# Substitutions in a minibinder against a bacterial DUF433 protein

The starting design is a 92-residue helical minibinder that sets helices 2 and 4 against its target, a bacterial DUF433 domain-containing protein.

Target sequence: MMKPEQVINQDPEIHGGTPVFTGTRVPVKSLIDHLKAGDSLDYFLEGFPSVSREQAIAFLEIALMTTIGSHPWSDRDSKQHARTT

Starting design: SGGASDAEIREVLERIKASGGSMAIISRGVRRAVERKSKRLLEAIYRLVAENAPEAVPALVEMMETQAEKYREKDPELARIFEDVLAKYAGQ

In silico complex, binder last:
Amino acid sequence: MMKPEQVINQDPEIHGGTPVFTGTRVPVKSLIDHLKAGDSLDYFLEGFPSVSREQAIAFLEIALMTTIGSHPWSDRDSKQHARTT
Amino acid sequence: SGGASDAEIREVLERIKASGGSMAIISRGVRRAVERKSKRLLEAIYRLVAENAPEAVPALVEMMETQAEKYREKDPELARIFEDVLAKYAGQ
Repeated sequence: MMKPEQVINQDPEIHGGTPVFTGTRVPVKSLIDHLKAGDSLDYFLEGFPSVSREQAIAFLEIALMTTIGSHPWSDRDSKQHARTT
Repeated sequence: SGGASDAEIREVLERIKASGGSMAIISRGVRRAVERKSKRLLEAIYRLVAENAPEAVPALVEMMETQAEKYREKDPELARIFEDVLAKYAGQ
């Protein structure tokens, strides 16, 4: 599983700090725009081959986890101590 | 007839403008330029993006660079279209 810094990079000298896929100049928002327009992941990757499929999928998973992490119905109210492993 | 008509170029540019510079809509325009093998359409897209959505230029340049590399052996005419526009506009 890729770490977030392997997926998303923000550098003020790249697009004024716009989040891009690490190692590219492609904004992560571009993937969202393509999907909203009805384009497949494959269609997006064909246009931006510098973005790996793994990065694109990992970004979508990070976006999901960020959203679910703000729905505290289960995580905040855990009654069990998490194990350290 | 090869290439894109003035009306088709205007249509593509208007869609990009109306989208507020969406990279998805820009990408569709570039793919249309590929389909038509139209340097004129590609140039028009680049100029519109540079003037109206400059934050999208780095992604557009990267797309054009990778498309040129992709086509260099498969379709040299198409690769040259990308390379010519890059040399003229991205190099300043």

On binder helix 2, Met23 and Ala24 cover target Ser30, Asp33, His34 and Phe48, while the binder's Arg28 and Arg31 pair with target Asp39 and Glu46. Helix 4 runs from target His15, past the loop around target Arg25, to target Pro49. All structures and outcomes here are computed, and none has been confirmed by experiment. Substitutions always refer to the binder, and the baseline is the best design so far.

## Round 1: p.Glu62Trp

If tested, p.Glu62Trp is expected to come out behind the baseline. Binder Glu62 hydrogen-bonds to target Ser50 and the target Arg25 backbone. Tryptophan cannot accept such bonds as a carboxylate does, which may explain why the variant has no reliable placement.

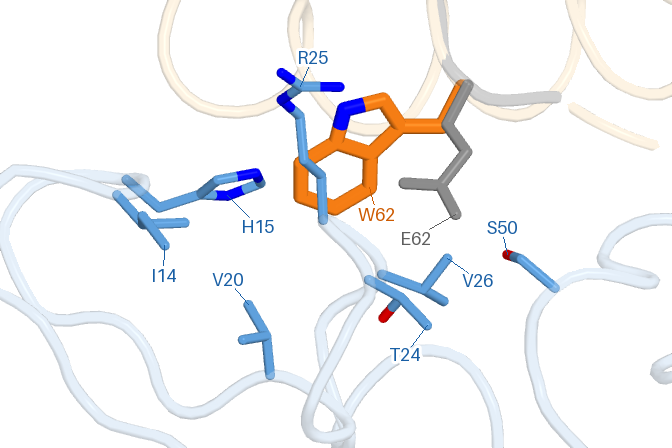
The p.Glu62Trp variant laid onto the baseline pose, with the old side chain gray, the new one orange and target residues, including Arg25 and Ser50, blue. Only one of the repeated predictions is pictured each time, with dashes for its possible hydrogen bonds; the description keeps to bonds found in a majority of the models.

## Round 2: p.Arg28Lys

The p.Arg28Lys variant is predicted to bind about as well as the baseline, which stays. Lysine keeps the salt bridge to target Asp39 but loses arginine's hydrogen bond to the target Ala37 backbone, while binder Ser27 gains one to target His34. Positive charge may be the main requirement here.

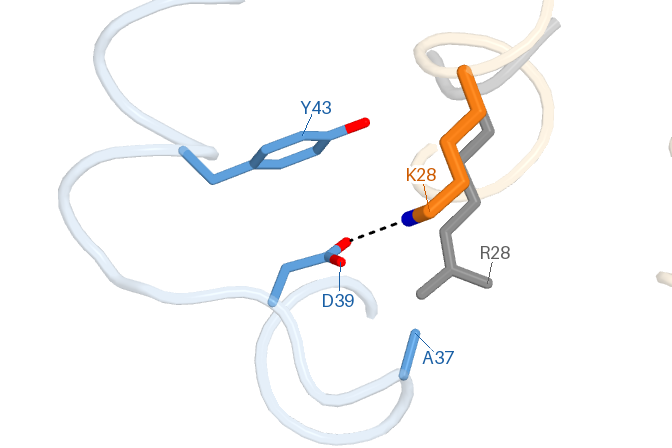
The p.Arg28Lys substitution beside target Ala37, Asp39 and Tyr43.

## Round 3: p.Arg28Ile, p.Arg31Ser and p.Pro58Thr

Against the baseline, p.Arg28Ile, p.Arg31Ser and p.Pro58Thr together lose on predicted binding. The bound arrangement becomes uncertain. Removing the arginines that pair with target Asp39 and Glu46 is a plausible cause, but cannot be separated from replacing the proline against target His15.

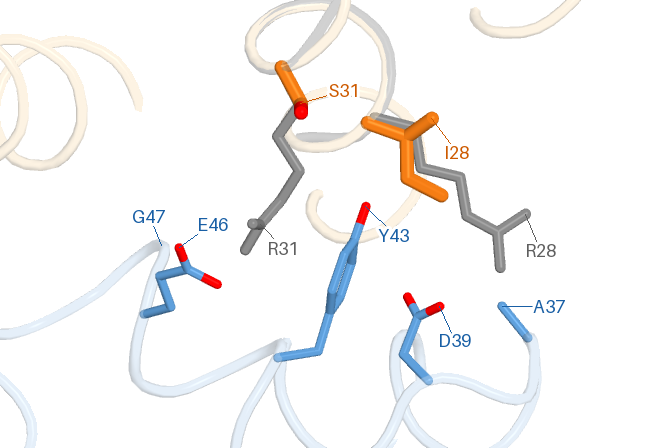
The p.Arg31Ser and p.Arg28Ile substitutions laid onto the baseline pose, near target Asp39, Tyr43 and Glu46.

## Round 4: p.Arg28Pro

With p.Arg28Pro, the binder ends up with weaker modelled binding and cannot be placed with confidence. Proline offers no charge to target Asp39 and, lacking a backbone NH, may also distort binder helix 2.

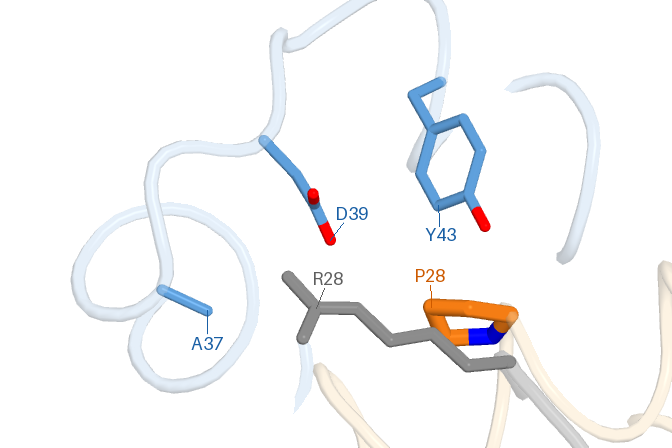
The p.Arg28Pro substitution near target Ala37, Asp39 and Tyr43.

## Round 5: p.Glu62Phe

The prediction is that p.Glu62Phe diminishes binding. No dependable complex emerges. A nonpolar ring would presumably leave target Ser50 and the target Arg25 backbone without their hydrogen-bonding partner.

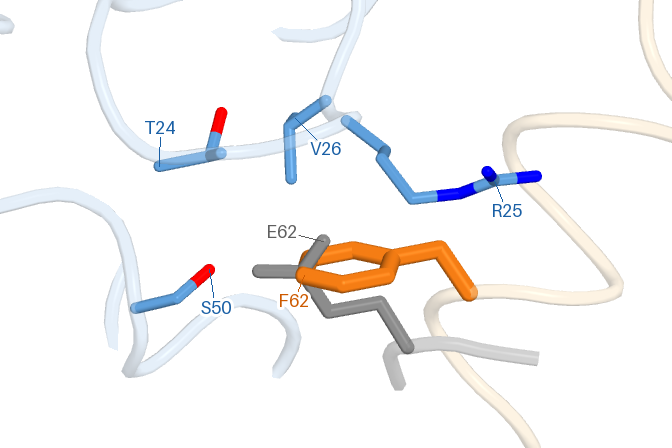
The p.Glu62Phe substitution among target Thr24, Arg25, Val26 and Ser50.

## Round 6: p.Pro58Trp

Carrying p.Pro58Trp, the binder is predicted to perform like the baseline. Proline rests against target His15, and tryptophan extends that contact to target Ile14 and Arg25. The extra coverage brings no evident benefit, and proline stays.

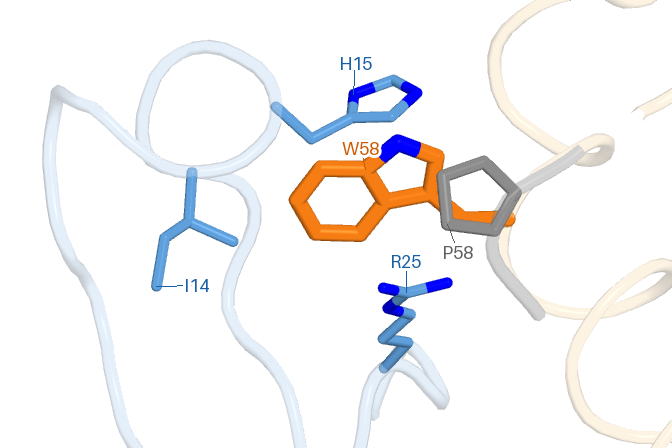
The p.Pro58Trp substitution against target Ile14, His15 and Arg25.

## Round 7: p.Glu62Asn

In a test, p.Glu62Asn would be expected to trail the baseline. Its position on the target is unresolved. Asparagine is polar but shorter than glutamate and neutral, so bridging target Arg25 and Ser50 seems to need reach, charge or both.

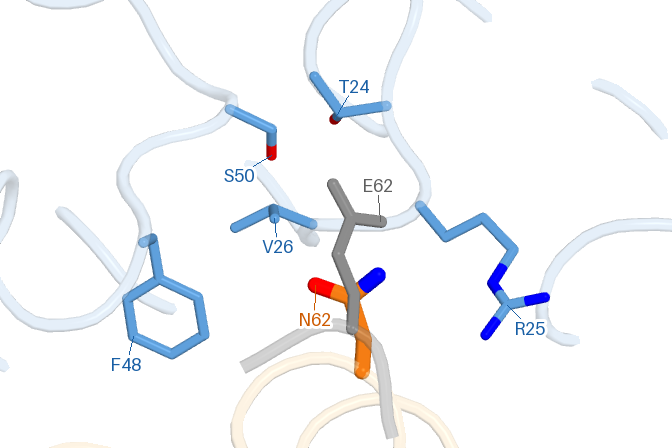
The p.Glu62Asn substitution near target Arg25, Phe48 and Ser50.

## Round 8: p.Ala59Gln

For the p.Ala59Gln variant, computed binding is worse. Binder Ala59 sits against target Pro27, where the longer glutamine may not fit, though the structure is too uncertain to confirm crowding.

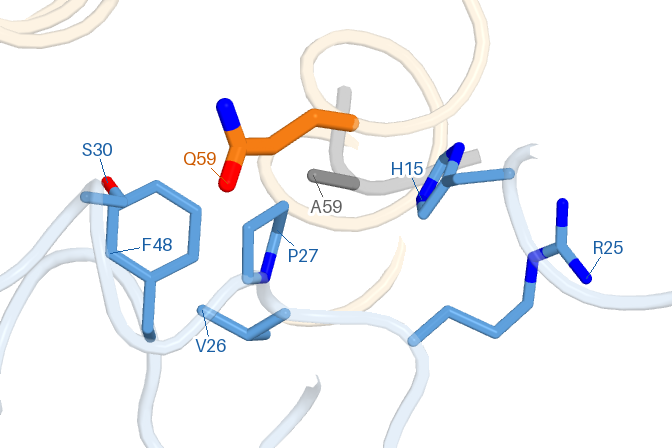
The p.Ala59Gln substitution facing target Arg25, Pro27 and Phe48.

## Round 9: p.Ala59Gly

Against the baseline, p.Ala59Gly is predicted to lose on binding. The variant finds no convincing placement. Glycine removes the methyl group touching target Pro27 and tends to loosen helices, and either could be costly in this sequence.

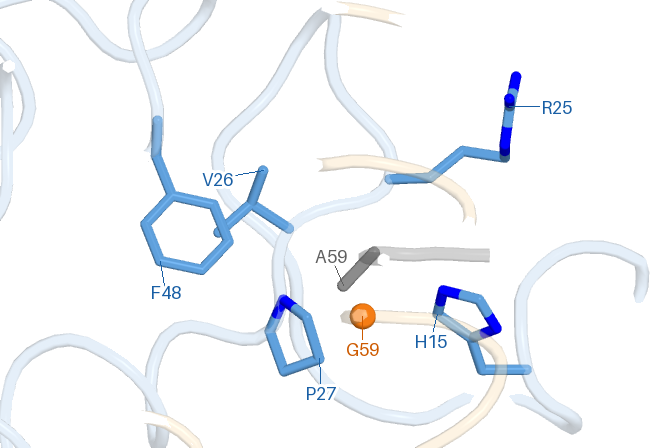
The p.Ala59Gly substitution beside target Arg25, Val26 and Pro27.

## Round 10: p.Glu55Lys

With p.Glu55Lys, predicted binding ends up about where it was. Neither side chain holds a lasting contact with the target, which probably explains why reversing the charge matters little. The starting design remains the baseline.

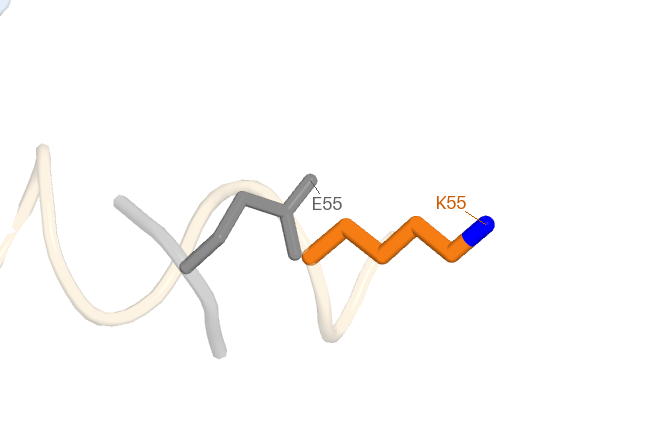
The p.Glu55Lys substitution, with no target residue close enough to draw.

## Round 11: p.Arg10Glu, p.Arg31Gln and p.Met63Tyr

Together, p.Arg10Glu, p.Arg31Gln and p.Met63Tyr are computed to boost binding, and all three enter the baseline. Binder position 10, on helix 1, has no stable target contact before or after. Binder Gln31 gives up arginine's salt bridge to target Glu46 and its hydrogen bonds to target Tyr43, which it only grazes. Binder Tyr63 lies against target Gly47 and Phe48, as methionine does, but offers a flat aromatic face that may suit them better.

Elsewhere, binder Ser22 and Met23 gain contact with target Asp33 and His34 respectively, and binder Glu62 leaves target Thr24. No single substitution can be credited.

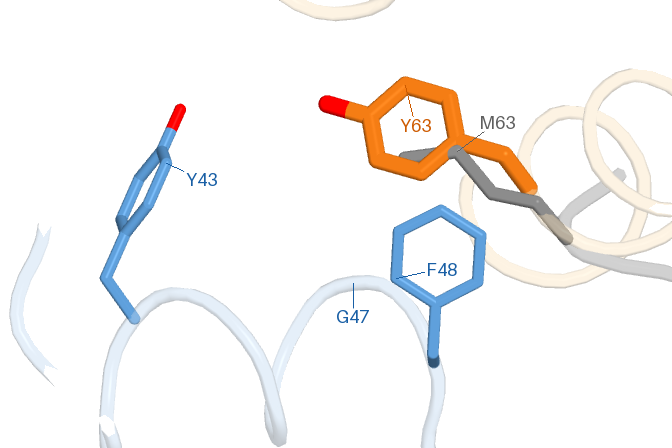
The p.Met63Tyr substitution beside target Tyr43, Gly47 and Phe48.

## Round 12: p.Ala59Gly

With p.Ala59Gly, the binder is predicted to outperform the new baseline, and glycine is kept. In this background alanine only brushes target Arg25, Pro27 and Phe48. Glycine makes a backbone-to-backbone hydrogen bond with target Arg25, perhaps because it allows a closer approach. Binder Glu55 also reaches target Thr18, while binder Arg28 loses its bond to target Ala37.

The same substitution loses in round 9, so its value depends on the round 11 changes, which may seat the helix so that the methyl is no longer useful.

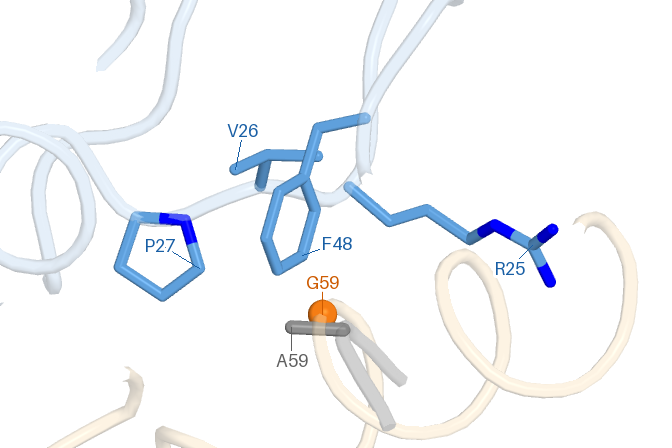
The p.Ala59Gly substitution near target Arg25, Val26, Pro27 and Phe48.

## Round 13: p.Ser27Val

If tested, p.Ser27Val is expected to come out ahead, and it joins the baseline. Serine makes only glancing contact with target His34, whereas valine settles against target Phe48. A small hydrophobic group on helix 2 probably helps bury that ring, alongside binder Met23 and Tyr63.

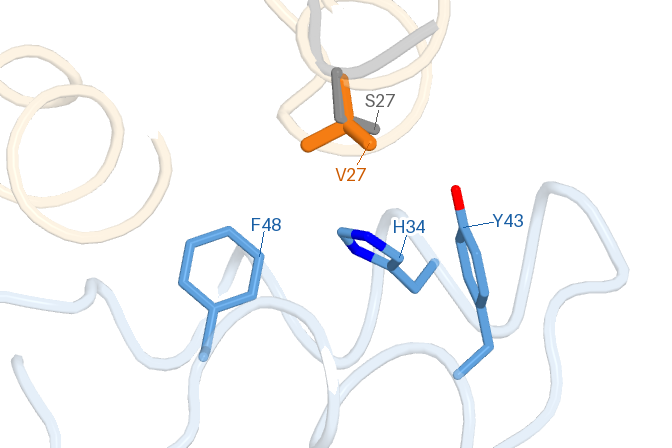
The p.Ser27Val substitution among target His34, Tyr43 and Phe48.

## Round 14: p.Met23Lys, p.Glu62Asp and p.Thr66Lys

For the variant combining p.Met23Lys, p.Glu62Asp and p.Thr66Lys, predicted binding is far worse, with no trustworthy bound structure. Lysines replace the side chains resting on target Phe48 and Pro49, both nonpolar, and aspartate shortens the reach toward target Arg25 and Ser50. Any of these could contribute.

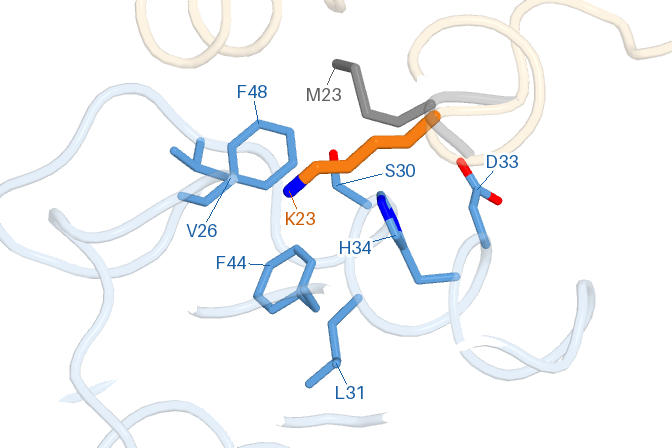
The p.Met23Lys substitution laid onto the baseline pose, near target Ser30, Asp33, His34 and Phe48.

## Round 15: p.Tyr63His

Against the baseline, p.Tyr63His roughly ties on predicted binding, so tyrosine stays. Histidine keeps the contacts with target Gly47 and Phe48 and adds a hydrogen bond to that glycine's backbone. Either ring appears to cover this patch adequately.

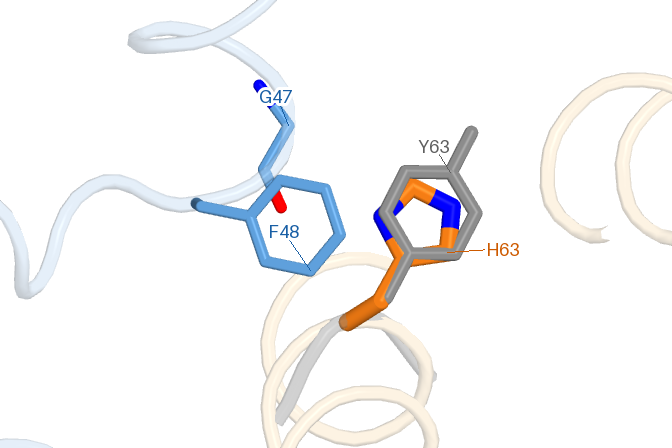
The p.Tyr63His substitution against target Gly47 and Phe48.

## Round 16: p.Met23Phe

With p.Met23Phe, modelled binding ends up far worse. Methionine fits among target Ser30, His34 and Phe48. Phenylalanine keeps the backbone hydrogen bond to target Asp33 but leans on that residue instead of target His34, and binder Ser22 loses its contact with target Asp33. The site seems to suit a flexible chain better than a rigid ring.

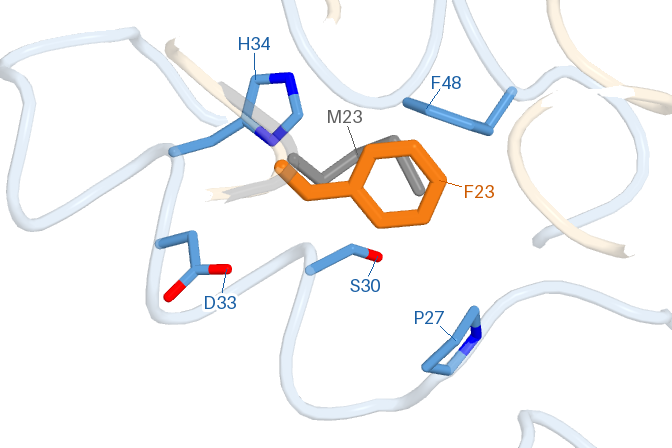
The p.Met23Phe substitution among target Ser30, Asp33, His34 and Phe48.

## Round 17: p.Arg28Met

The prediction is that p.Arg28Met greatly diminishes binding, and it leaves the binder's placement in doubt. In this baseline, arginine bonds to both target Asp39 and the target Ala37 backbone. Methionine is long but neutral, so the contrast with lysine in round 2 again points to charge.

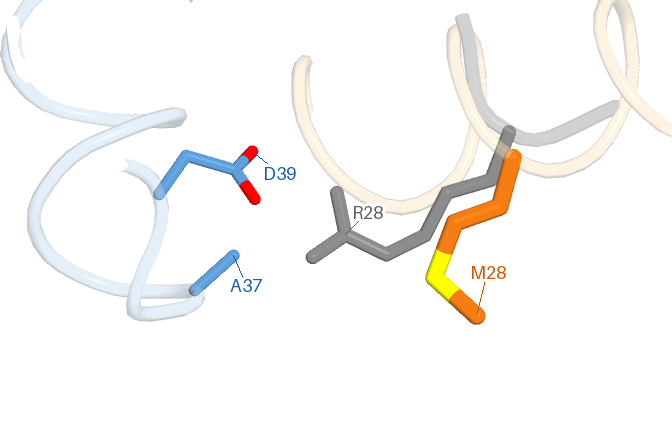
The p.Arg28Met variant laid onto the baseline pose, beside target Ala37 and Asp39.

## Round 18: p.Ala24Gly

Carrying p.Ala24Gly, the binder is predicted to underperform the baseline by a wide margin. Alanine's methyl nestles against target Asp33 and His34, which glycine scarcely reaches. Lost packing and a less stable helix may both outweigh a new contact between binder Arg28 and target Ala37.

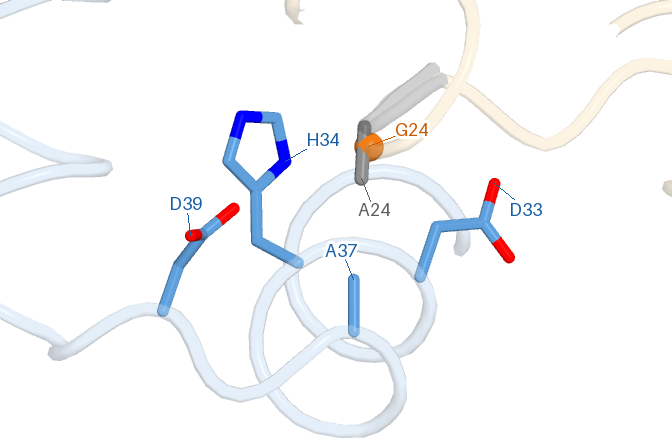
The p.Ala24Gly substitution near target Asp33, His34 and Ala37.

## The resulting design

The best design is the round 13 baseline, carrying p.Arg10Glu, p.Ser27Val, p.Arg31Gln, p.Ala59Gly and p.Met63Tyr. Its predicted binding is far better than the starting design's, and its interface is modelled with confidence.

Final sequence: SGGASDAEIEEVLERIKASGGSMAIIVRGVQRAVERKSKRLLEAIYRLVAENAPEAVPGLVEYMETQAEKYREKDPELARIFEDVLAKYAGQ

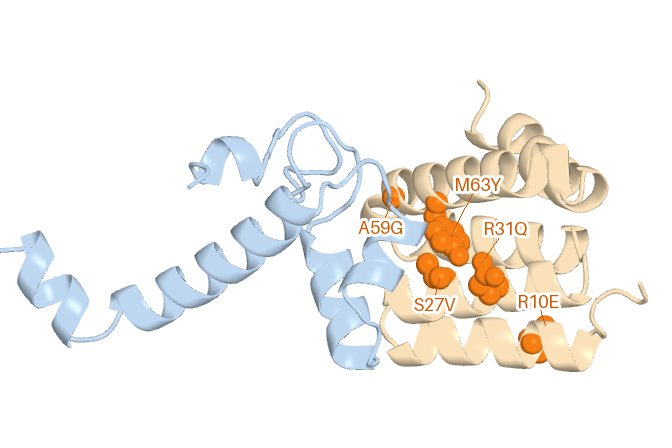
The whole final complex, with the target pale blue, the binder pale orange and side chains that differ from the start as orange spheres.

## What this target wants from a binder

The predictions favor close coverage of target Phe48, with a flexible methionine at binder position 23, valine at 27, and tyrosine or histidine at 63. Binder Ala24 supplies a small, snug contact with target Asp33 and His34. Polar anchors flank this patch: a positive side chain at binder position 28 for target Asp39, and glutamate at binder position 62 for target Ser50 and the target Arg25 backbone.

Glycine at binder position 59 is favored only with the round 11 substitutions present. Binder positions 55 and 58 tolerate the single substitutions tried in the starting design, and the salt bridge from binder position 31 can be given up in at least one combination.

The predictions argue against neutral residues at binder position 28, aromatics or asparagine at 62, phenylalanine at 23, glycine at 24 and, at least in the starting design, glutamine at 59.